User: The target is a toxin from Bacteroidota.

Target sequence: MTKEEVELFLQEFRAKISANIGGVGIIIKRERTANLQTMLDLELTNVTVREHLKNLSYKDYYKGPAKDSNGGADLWEFGKKIKNKEIYIKITLGSFGKPVICISFHYPVRPIKYPLK

Starting minibinder: GSDEDEEVEILLPPDFLKGDQVYLLYFSKKAKALFVLVFEKDGSFALEEVTKKGRRVLARVKVPKRAILRLPDGRTVEIEKDKKGNYLIRLR

In silico complex, binder last:
């Protein structure tokens, strides 16, 4: 992936969040217990998570796009330091007219690499 | 409204409200807990508390028109259904 390809994805991702697509702009998967526990640990609210995700840059890029095995939109993986902790982030644009989805927001289980840094 | 009344305000259309999704994330330093609101398949809202010990349901409500749920830290969640079937959710 080039810088320009990642920036194009991030522009669309931020636009859907800012427009409150689907009434919320973003859905955070609660079935991933690590997501909620990480947010609890870092004392994050929906507002602060939203702002961190909107502030992702191409330098935070790790992997993707990858096909979602469940037939959803492509999966994109990032890493970002939040409150001095490295956080693994997996996001997708979701369906047209529906919110973006944060699938993973938790401490990494393996090192994150930053090929565009 | 005032800035306090608009701190968190979420509009949920009816076709969006199909299980397994989190609609309100509020961290309470006082309670050391994250509060979440979930719309369930039976048409009710579940208010959940997430702590280091896990996740538990504090309340379940159906909202034919309006409901107010009190959080353990003294704040409230207001849920209002409009005539089109959208839900407006406010944290106060």
């Amino acid at each position: 992936m080039t810088k320009e390809e990642v920036e194009l994805f991030l522009q669309e991702f931020r636009a859907k969040i800012s427009a409150n697509i689907g009434g919320v702009g973003i859905i955070i998967k609660r079935e991933r217990t690590a997501n909620l526990q990480t947010m609890l640990d870092l004392e994050l609210t929906n507002v602060t998570v939203r702002e961190h995700l909107k502030n992702l840059s191409y330098k935070d890029y790790y992997k993707g796009p990858a096909k979602d095995s469940n037939g959803g939109a492509d999966l994109w993986e990032f890493g970002k330091k939040i409150k001095n902790k490295e956080i693994y982030i997996k996001i997708t644009l979701g369906s047209f007219g529906k919110p973006v989805i944060c699938i993973s927001f938790h401490y990494p289980v393996r090192p994150i690499k930053y090929p565009l840094k | 409204g005032s800035d306090e009344d608009e701190e968190v305000e979420i509009l949920l259309p009816p076709d969006f409200l199909k299980g397994d999704q989190v609609y309100l994330l509020y961290f309470s330093k006082k309670a050391k807990a994250l509060f979440v609101l979930v719309f369930e398949k039976d048409g009710s809202f579940a208010l959940e508390e997430v702590t280091k010990k896990g996740r538990r349901v504090l309340a379940r409500v159906k909202v034919p028109k309006r409901a107010i749920l009190r959080l353990p830290d003294g704040r409230t969640v207001e849920i209002e259904k409009d005539k089109k079937g959208n839900y407006l959710i406010r944290l106060r």

All structures and outcomes here are computed predictions, not measurements, and real binding may differ.

With the starting binder as the reference, what is the net effect of P13K+L34K+E48T?

Advisor: A large net loss in predicted binding. In the reference, binder L34 rests against target L36, E48 forms a salt bridge with target R30, and loop residue P13 grazes target G22. The mutant cannot be placed reliably. Charging a hydrophobic contact and removing a salt bridge may both hurt, but their effects are not separated.

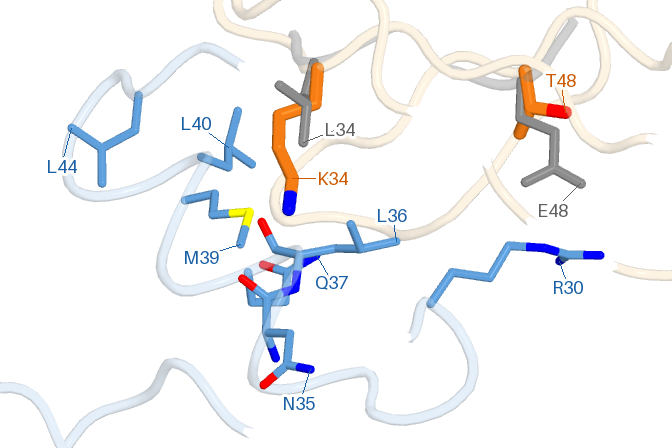
L34K and E48T laid onto the reference pose near target R30, L36 and L40, with old side chains gray, new ones orange and target residues blue. Only one of the repeated predictions is pictured each time, with dashes for its possible hydrogen bonds; the text follows the consensus of the predictions, so the two can differ.

User: Is I10L+D20E+E48A likely to strengthen binding?

Advisor: No, it is predicted to weaken it greatly, leaving no dependable bound model. Binder I10 and D20 only brush the target in the reference. That makes E48A the likeliest culprit, since alanine cannot pair with the charge of target R30, though it is not tested alone.

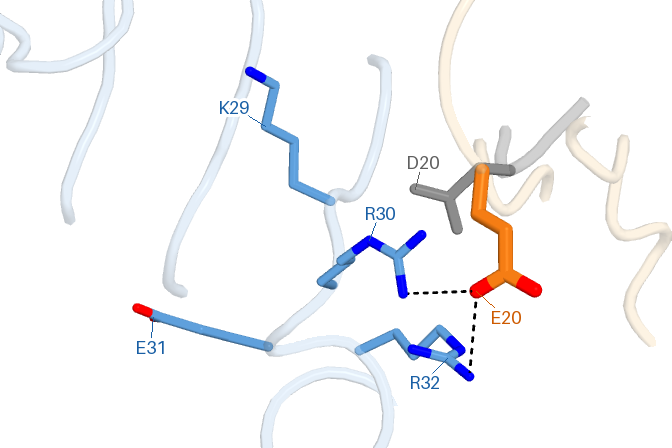
D20E beside target K29, R30, E31 and R32.

User: What does F27K do to affinity?

Advisor: It sharply lowers predicted affinity. F27, on the binder's second strand, lies against target L40 and E43. Lysine might seem a good partner for that glutamate, but the complex becomes uncertain, suggesting that a charge cannot replace the ring's broad nonpolar surface.

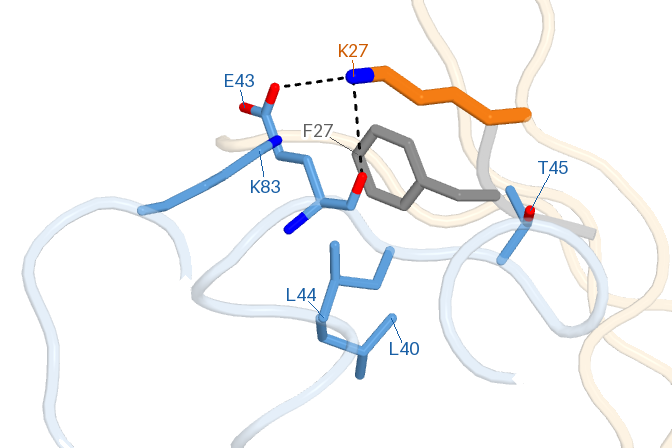
F27K near target L40, E43, L44, T45 and K83.

User: What is the net effect of F27N+E48L+K52F?

Advisor: A net loss in modelled binding. The design gives up both the ring against target L40 and the salt bridge to target R30, while loop residue K52 has little contact to lose. With no trustworthy structure, it is unclear why this costs less than F27K.

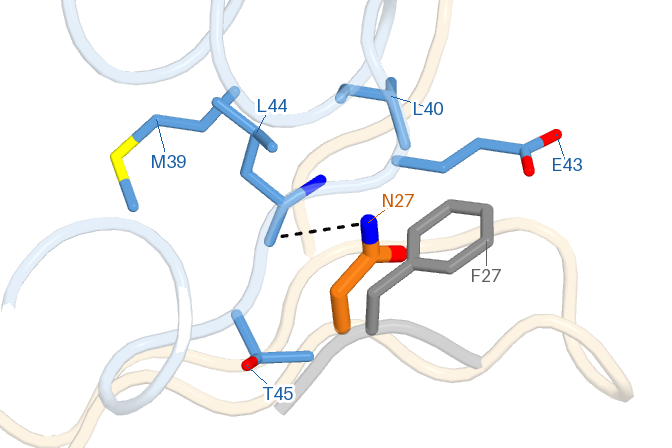
F27N near target M39, L40, E43 and T45.

User: Is F27V likely to tighten binding?

Advisor: No, binding is expected to be much weaker, and the binder's position is unresolved. Valine is hydrophobic but short and branched, so it probably cannot span target L40 and E43 as phenylalanine does.

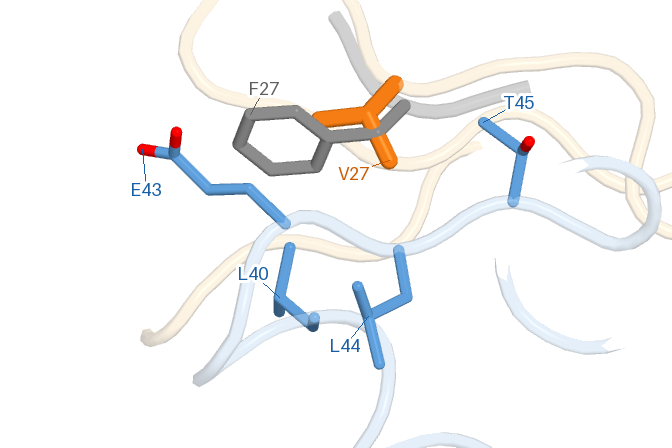
F27V beside target L40, E43, L44 and T45.

User: What does I10V+F16V+R55L do to affinity?

Advisor: It raises predicted affinity greatly, and this design becomes the reference. On the binder's fifth strand, R55 hydrogen-bonds to the backbone of target R30 but also brings two positive charges together. Leucine removes both interactions and lightly touches target R30 and L36. In the loop, V16 keeps target P99 but gives up target V24 and I27, while V10 remains peripheral.

Elsewhere, binder D20 and V22 gain backbone hydrogen bonds to target R30 and I28 respectively, and binder L25 meets target M39. Less repulsion and better backbone pairing could explain the gain, but no single mutation can take the credit.

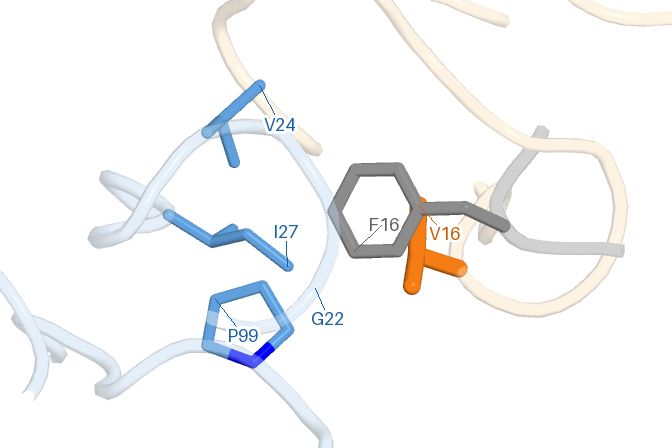
F16V near target G22, V24, I27 and P99.

User: What is the net effect of F27E on this new reference?

Advisor: A large predicted loss, with no reliable placement. Glutamate removes the ring's contacts with target L40 and E43, and its negative charge may also repel the latter.

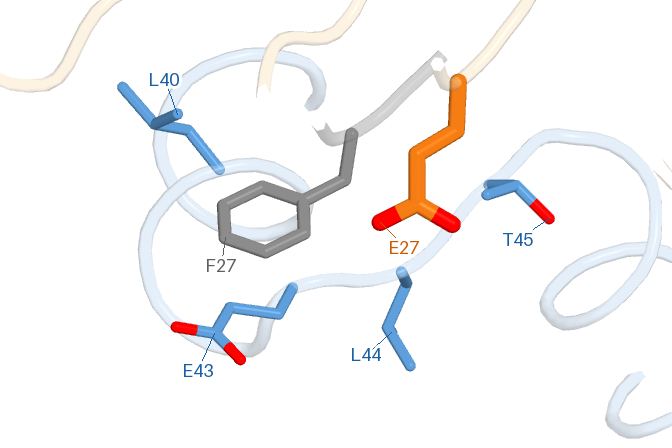
F27E beside target L40, E43, L44 and T45.

User: Is D20L+L25W+E48L likely to strengthen binding?

Advisor: No, computed binding is far weaker. Binder D20 and E48 both form salt bridges with target R30, which leucines cannot do. Binder L25 nestles among target M39, T45, N46 and V49, pairing its backbone with target N46. Tryptophan may be too bulky there, although no credible complex emerges to show it.

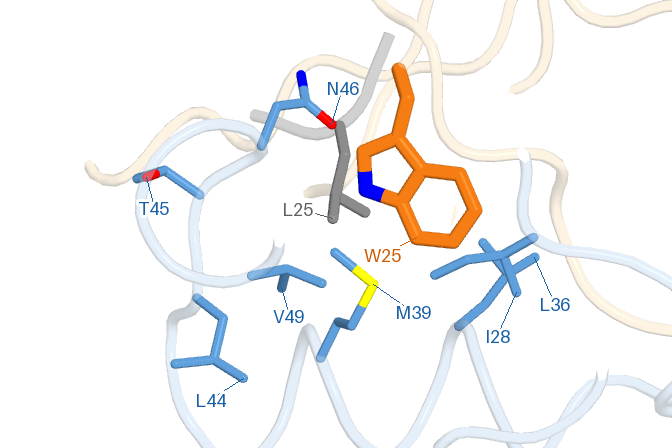
L25W among target M39, T45, N46 and V49.

User: How does Y23S+V38D+V50S affect affinity?

Advisor: It lowers predicted affinity steeply, despite new polar contacts. Binder S23 hydrogen-bonds to the backbone of target I28, D38 forms a salt bridge with target R30, and D20 forms one with target K29. However, S50 loses valine's contact with target L36, and binder L25 leaves target V49. The new bonds may not repay the lost hydrophobic packing and the cost of stripping water from polar groups.

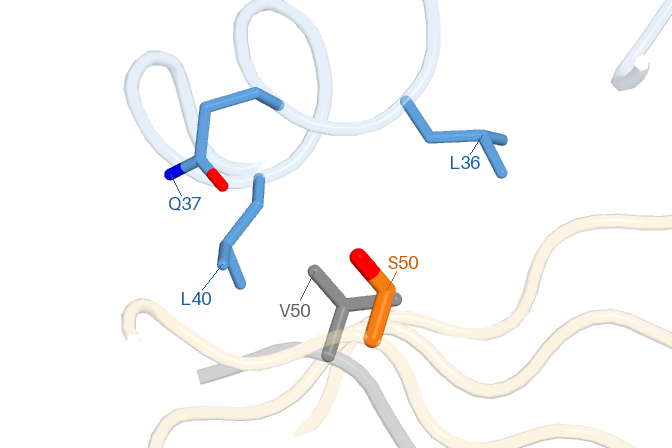
V50S beside target L36, Q37 and L40.

User: What is the net result of L11V+Y26R+L34V?

Advisor: A large loss in expected binding, with the bound arrangement left uncertain. L34, on the binder's third strand, covers target helix residues L36, M39 and L40, and valine may fall short of them. Binder L11 makes only glancing contact and Y26 nothing steady, but mutating them could disturb the sheet.

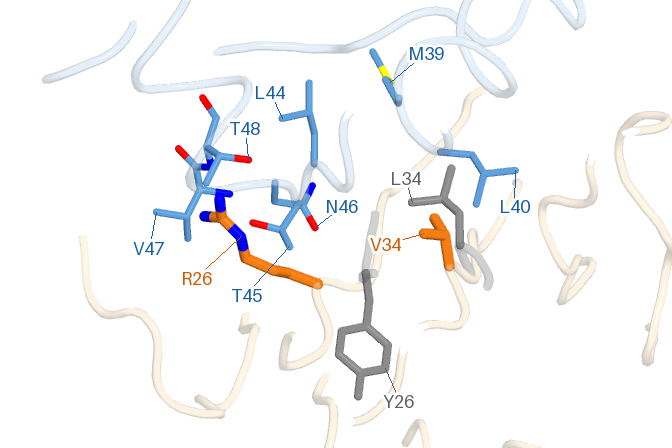
L34V and Y26R laid onto the reference pose near target M39, L40, T45 and N46.

User: Is G19E+E48P+V50L likely to improve binding?

Advisor: No, it is predicted to weaken it. Binder L50 keeps target L36 and also reaches target Q37 and L40, while position 19 stays out of contact. But P48 loses the salt bridge to target R30, and binder L25 slips off target V49. Proline also lacks a backbone NH, so it may unsettle the fourth strand.

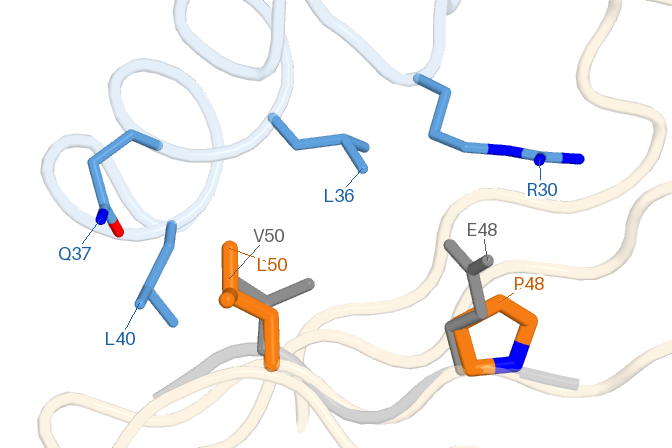
V50L and E48P near target R30, L36, Q37 and L40.

User: What does E6Q+A33G+V36M do to affinity?

Advisor: It lowers modelled affinity. Binder M36 presses against target R30 and L36, where valine hardly reaches. Meanwhile binder L25, F27 and L34 lose target V49, L40 and L36 respectively. G33 drops a faint contact with target L40, and Q6 changes little. Methionine may displace its neighbours, or glycine may loosen the third strand.

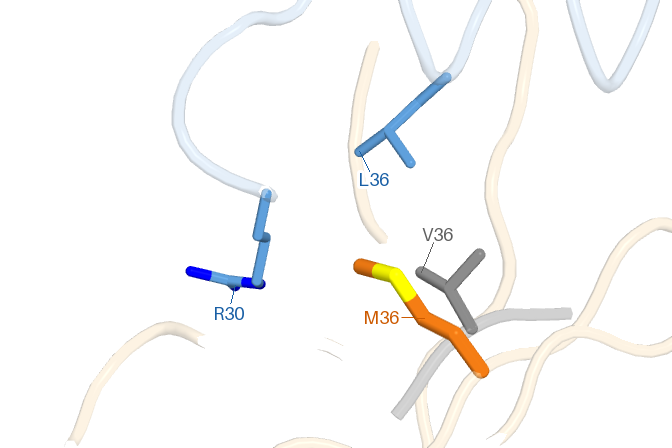
V36M beside target R30 and L36.

User: What is the net effect of F27L?

Advisor: A net loss in predicted binding. Leucine keeps target E43 but loses target L40. Binder Y23 gains contact with target I27, while L25 loses target V49. The drop is milder than with valine, lysine or glutamate alone, which suggests that a larger hydrophobic side chain partly substitutes for the ring.

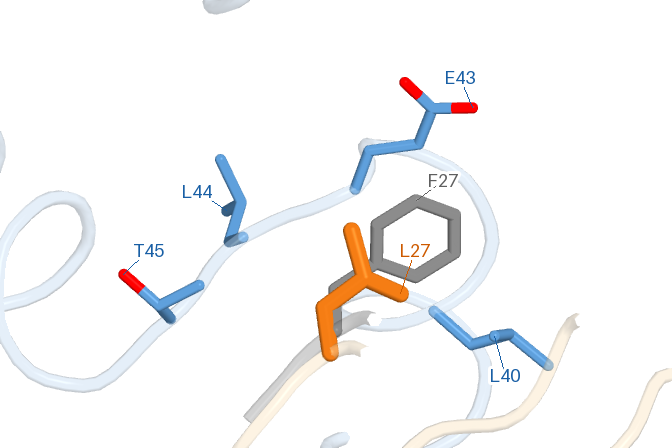
F27L beside target L40, E43, L44 and T45.

User: Is L17P likely to strengthen binding?

Advisor: Yes, the predicted gain is large, and this design becomes the reference. Binder L17 has no steady target contact, and proline only skims target K98, so the benefit is probably indirect. Binder Y23 settles against target I27, F27 gains a backbone hydrogen bond to target T45, and E40 forms a salt bridge with target R30. In exchange, binder L25 and L34 lose target V49 and L36 respectively. Proline restricts the backbone and may hold this loop in a shape that seats the neighbouring strand better.

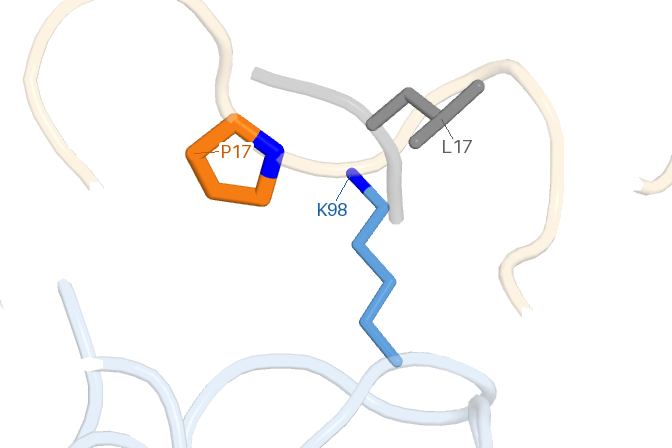
L17P near target K98, with the old binder laid onto the new pose.

User: What does V8I+E9W+Y26S do to affinity?

Advisor: It lowers computed affinity greatly. On the binder's first strand, I8 has less contact with target N46 than valine does, and W9 merely grazes target G23. S26 loses tyrosine's light touch on target L44 and T45. The newly gained bonds to target T45 and R30 disappear, as does binder L55's packing against target L36. Although binder L34 regains that leucine, the sheet seems less well seated.

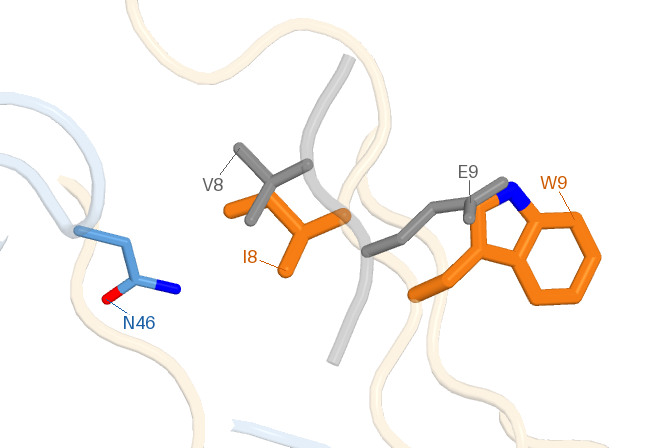
E9W and V8I with target N46.

User: What is the net effect of P17A+Y23M+F27I?

Advisor: A large predicted loss, with no dependable complex. The design removes the helpful loop proline, the tyrosine against target I27, and the phenylalanine against target L40 and E43. Any of these could contribute.

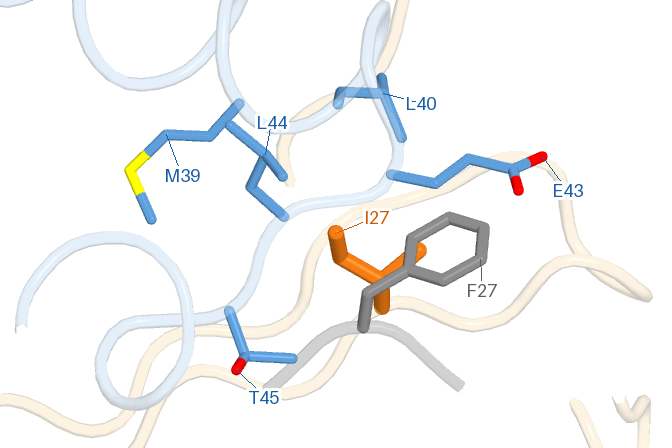
F27I near target M39, L40, E43 and T45.

User: Is S2Y+V10W+V22R likely to strengthen binding?

Advisor: No, it is expected to weaken it severely. Binder V22 pairs its backbone with target I28 and tucks against target I28 and L36, probably a poor site for a long, charged arginine. W10 may crowd target V24, which valine contacts, while S2 has no steady contact to lose. The mutant's placement is too uncertain to confirm either idea.

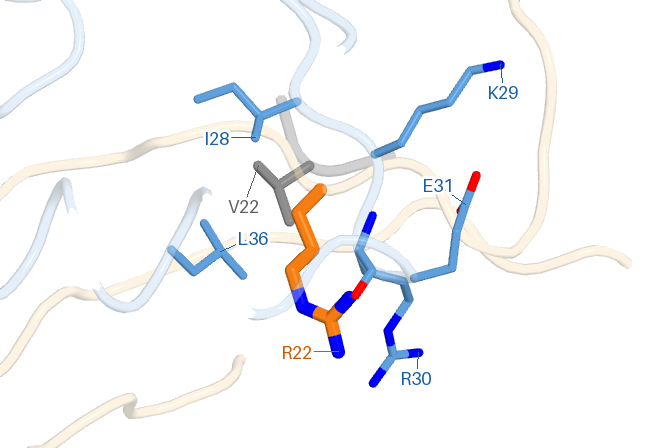
V22R laid onto the reference pose near target I28, R30 and L36.

User: What does Y23F do to affinity?

Advisor: It lowers predicted affinity sharply, though only a hydroxyl is removed. The ring now just brushes target I27 and N46. Binder D15 and F27 lose backbone hydrogen bonds to target K98 and T45 respectively, and V22 loses its packing against target I28, while L34 regains target L36. The hydroxyl has no evident bonding partner on the target, so the contacts do not explain why it matters so much.

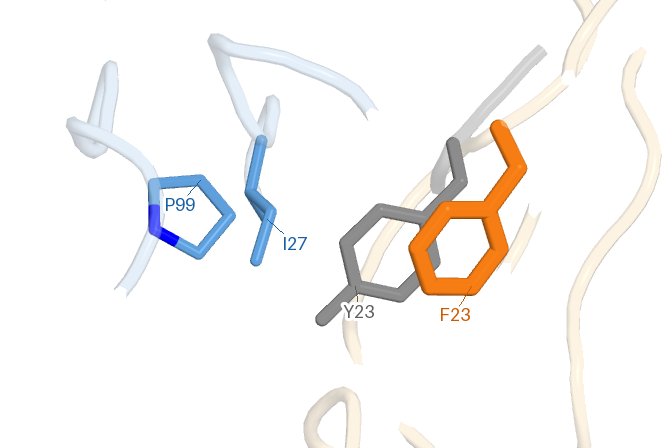
Y23F near target I27 and P99.

User: Which design is best overall, and what does this target want?

Advisor: The best carries I10V+F16V+L17P+R55L and is predicted to bind far better than the start, with a confidently modelled interface.

Final sequence: GSDEDEEVEVLLPPDVPKGDQVYLLYFSKKAKALFVLVFEKDGSFALEEVTKKGLRVLARVKVPKRAILRLPDGRTVEIEKDKKGNYLIRLR

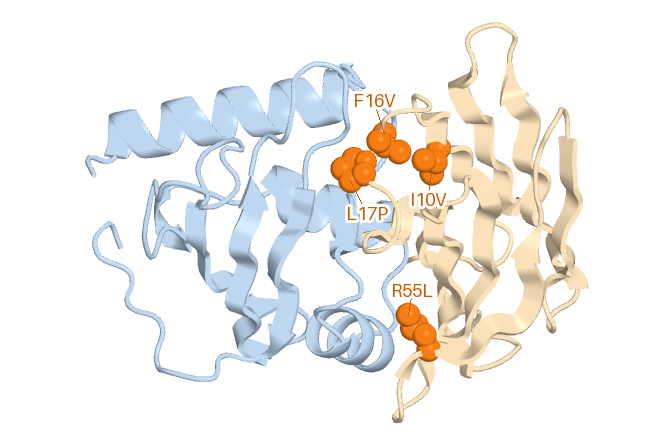
The whole final complex, with the target pale blue, the binder pale orange and side chains that differ from the start as orange spheres.

The predictions favor a binder whose second strand and preceding loop make backbone hydrogen bonds: D20 to target R30, V22 to target I28, L25 to target N46 and F27 to target T45. Along that strand, they favor phenylalanine at 27 and tyrosine at 23, with proline at 17 in the loop. Single mutations support each of these three choices.

With less certainty, combined mutations point to aliphatic side chains at binder V22, L25, L34 and V50, covering the target's hydrophobic patch of I28, L36, M39 and L40. Compact valines appear to suit binder positions 10 and 16. Around target R30, the favored arrangement has acidic binder residues at 40 and 48 and nonpolar ones at 38 and 55.

The predictions argue against charged or polar residues facing the hydrophobic patch, removing the acid at binder 48, or adding bulk at binder 10, 22 and 25. A new local contact is no assurance of a gain when packing elsewhere is lost.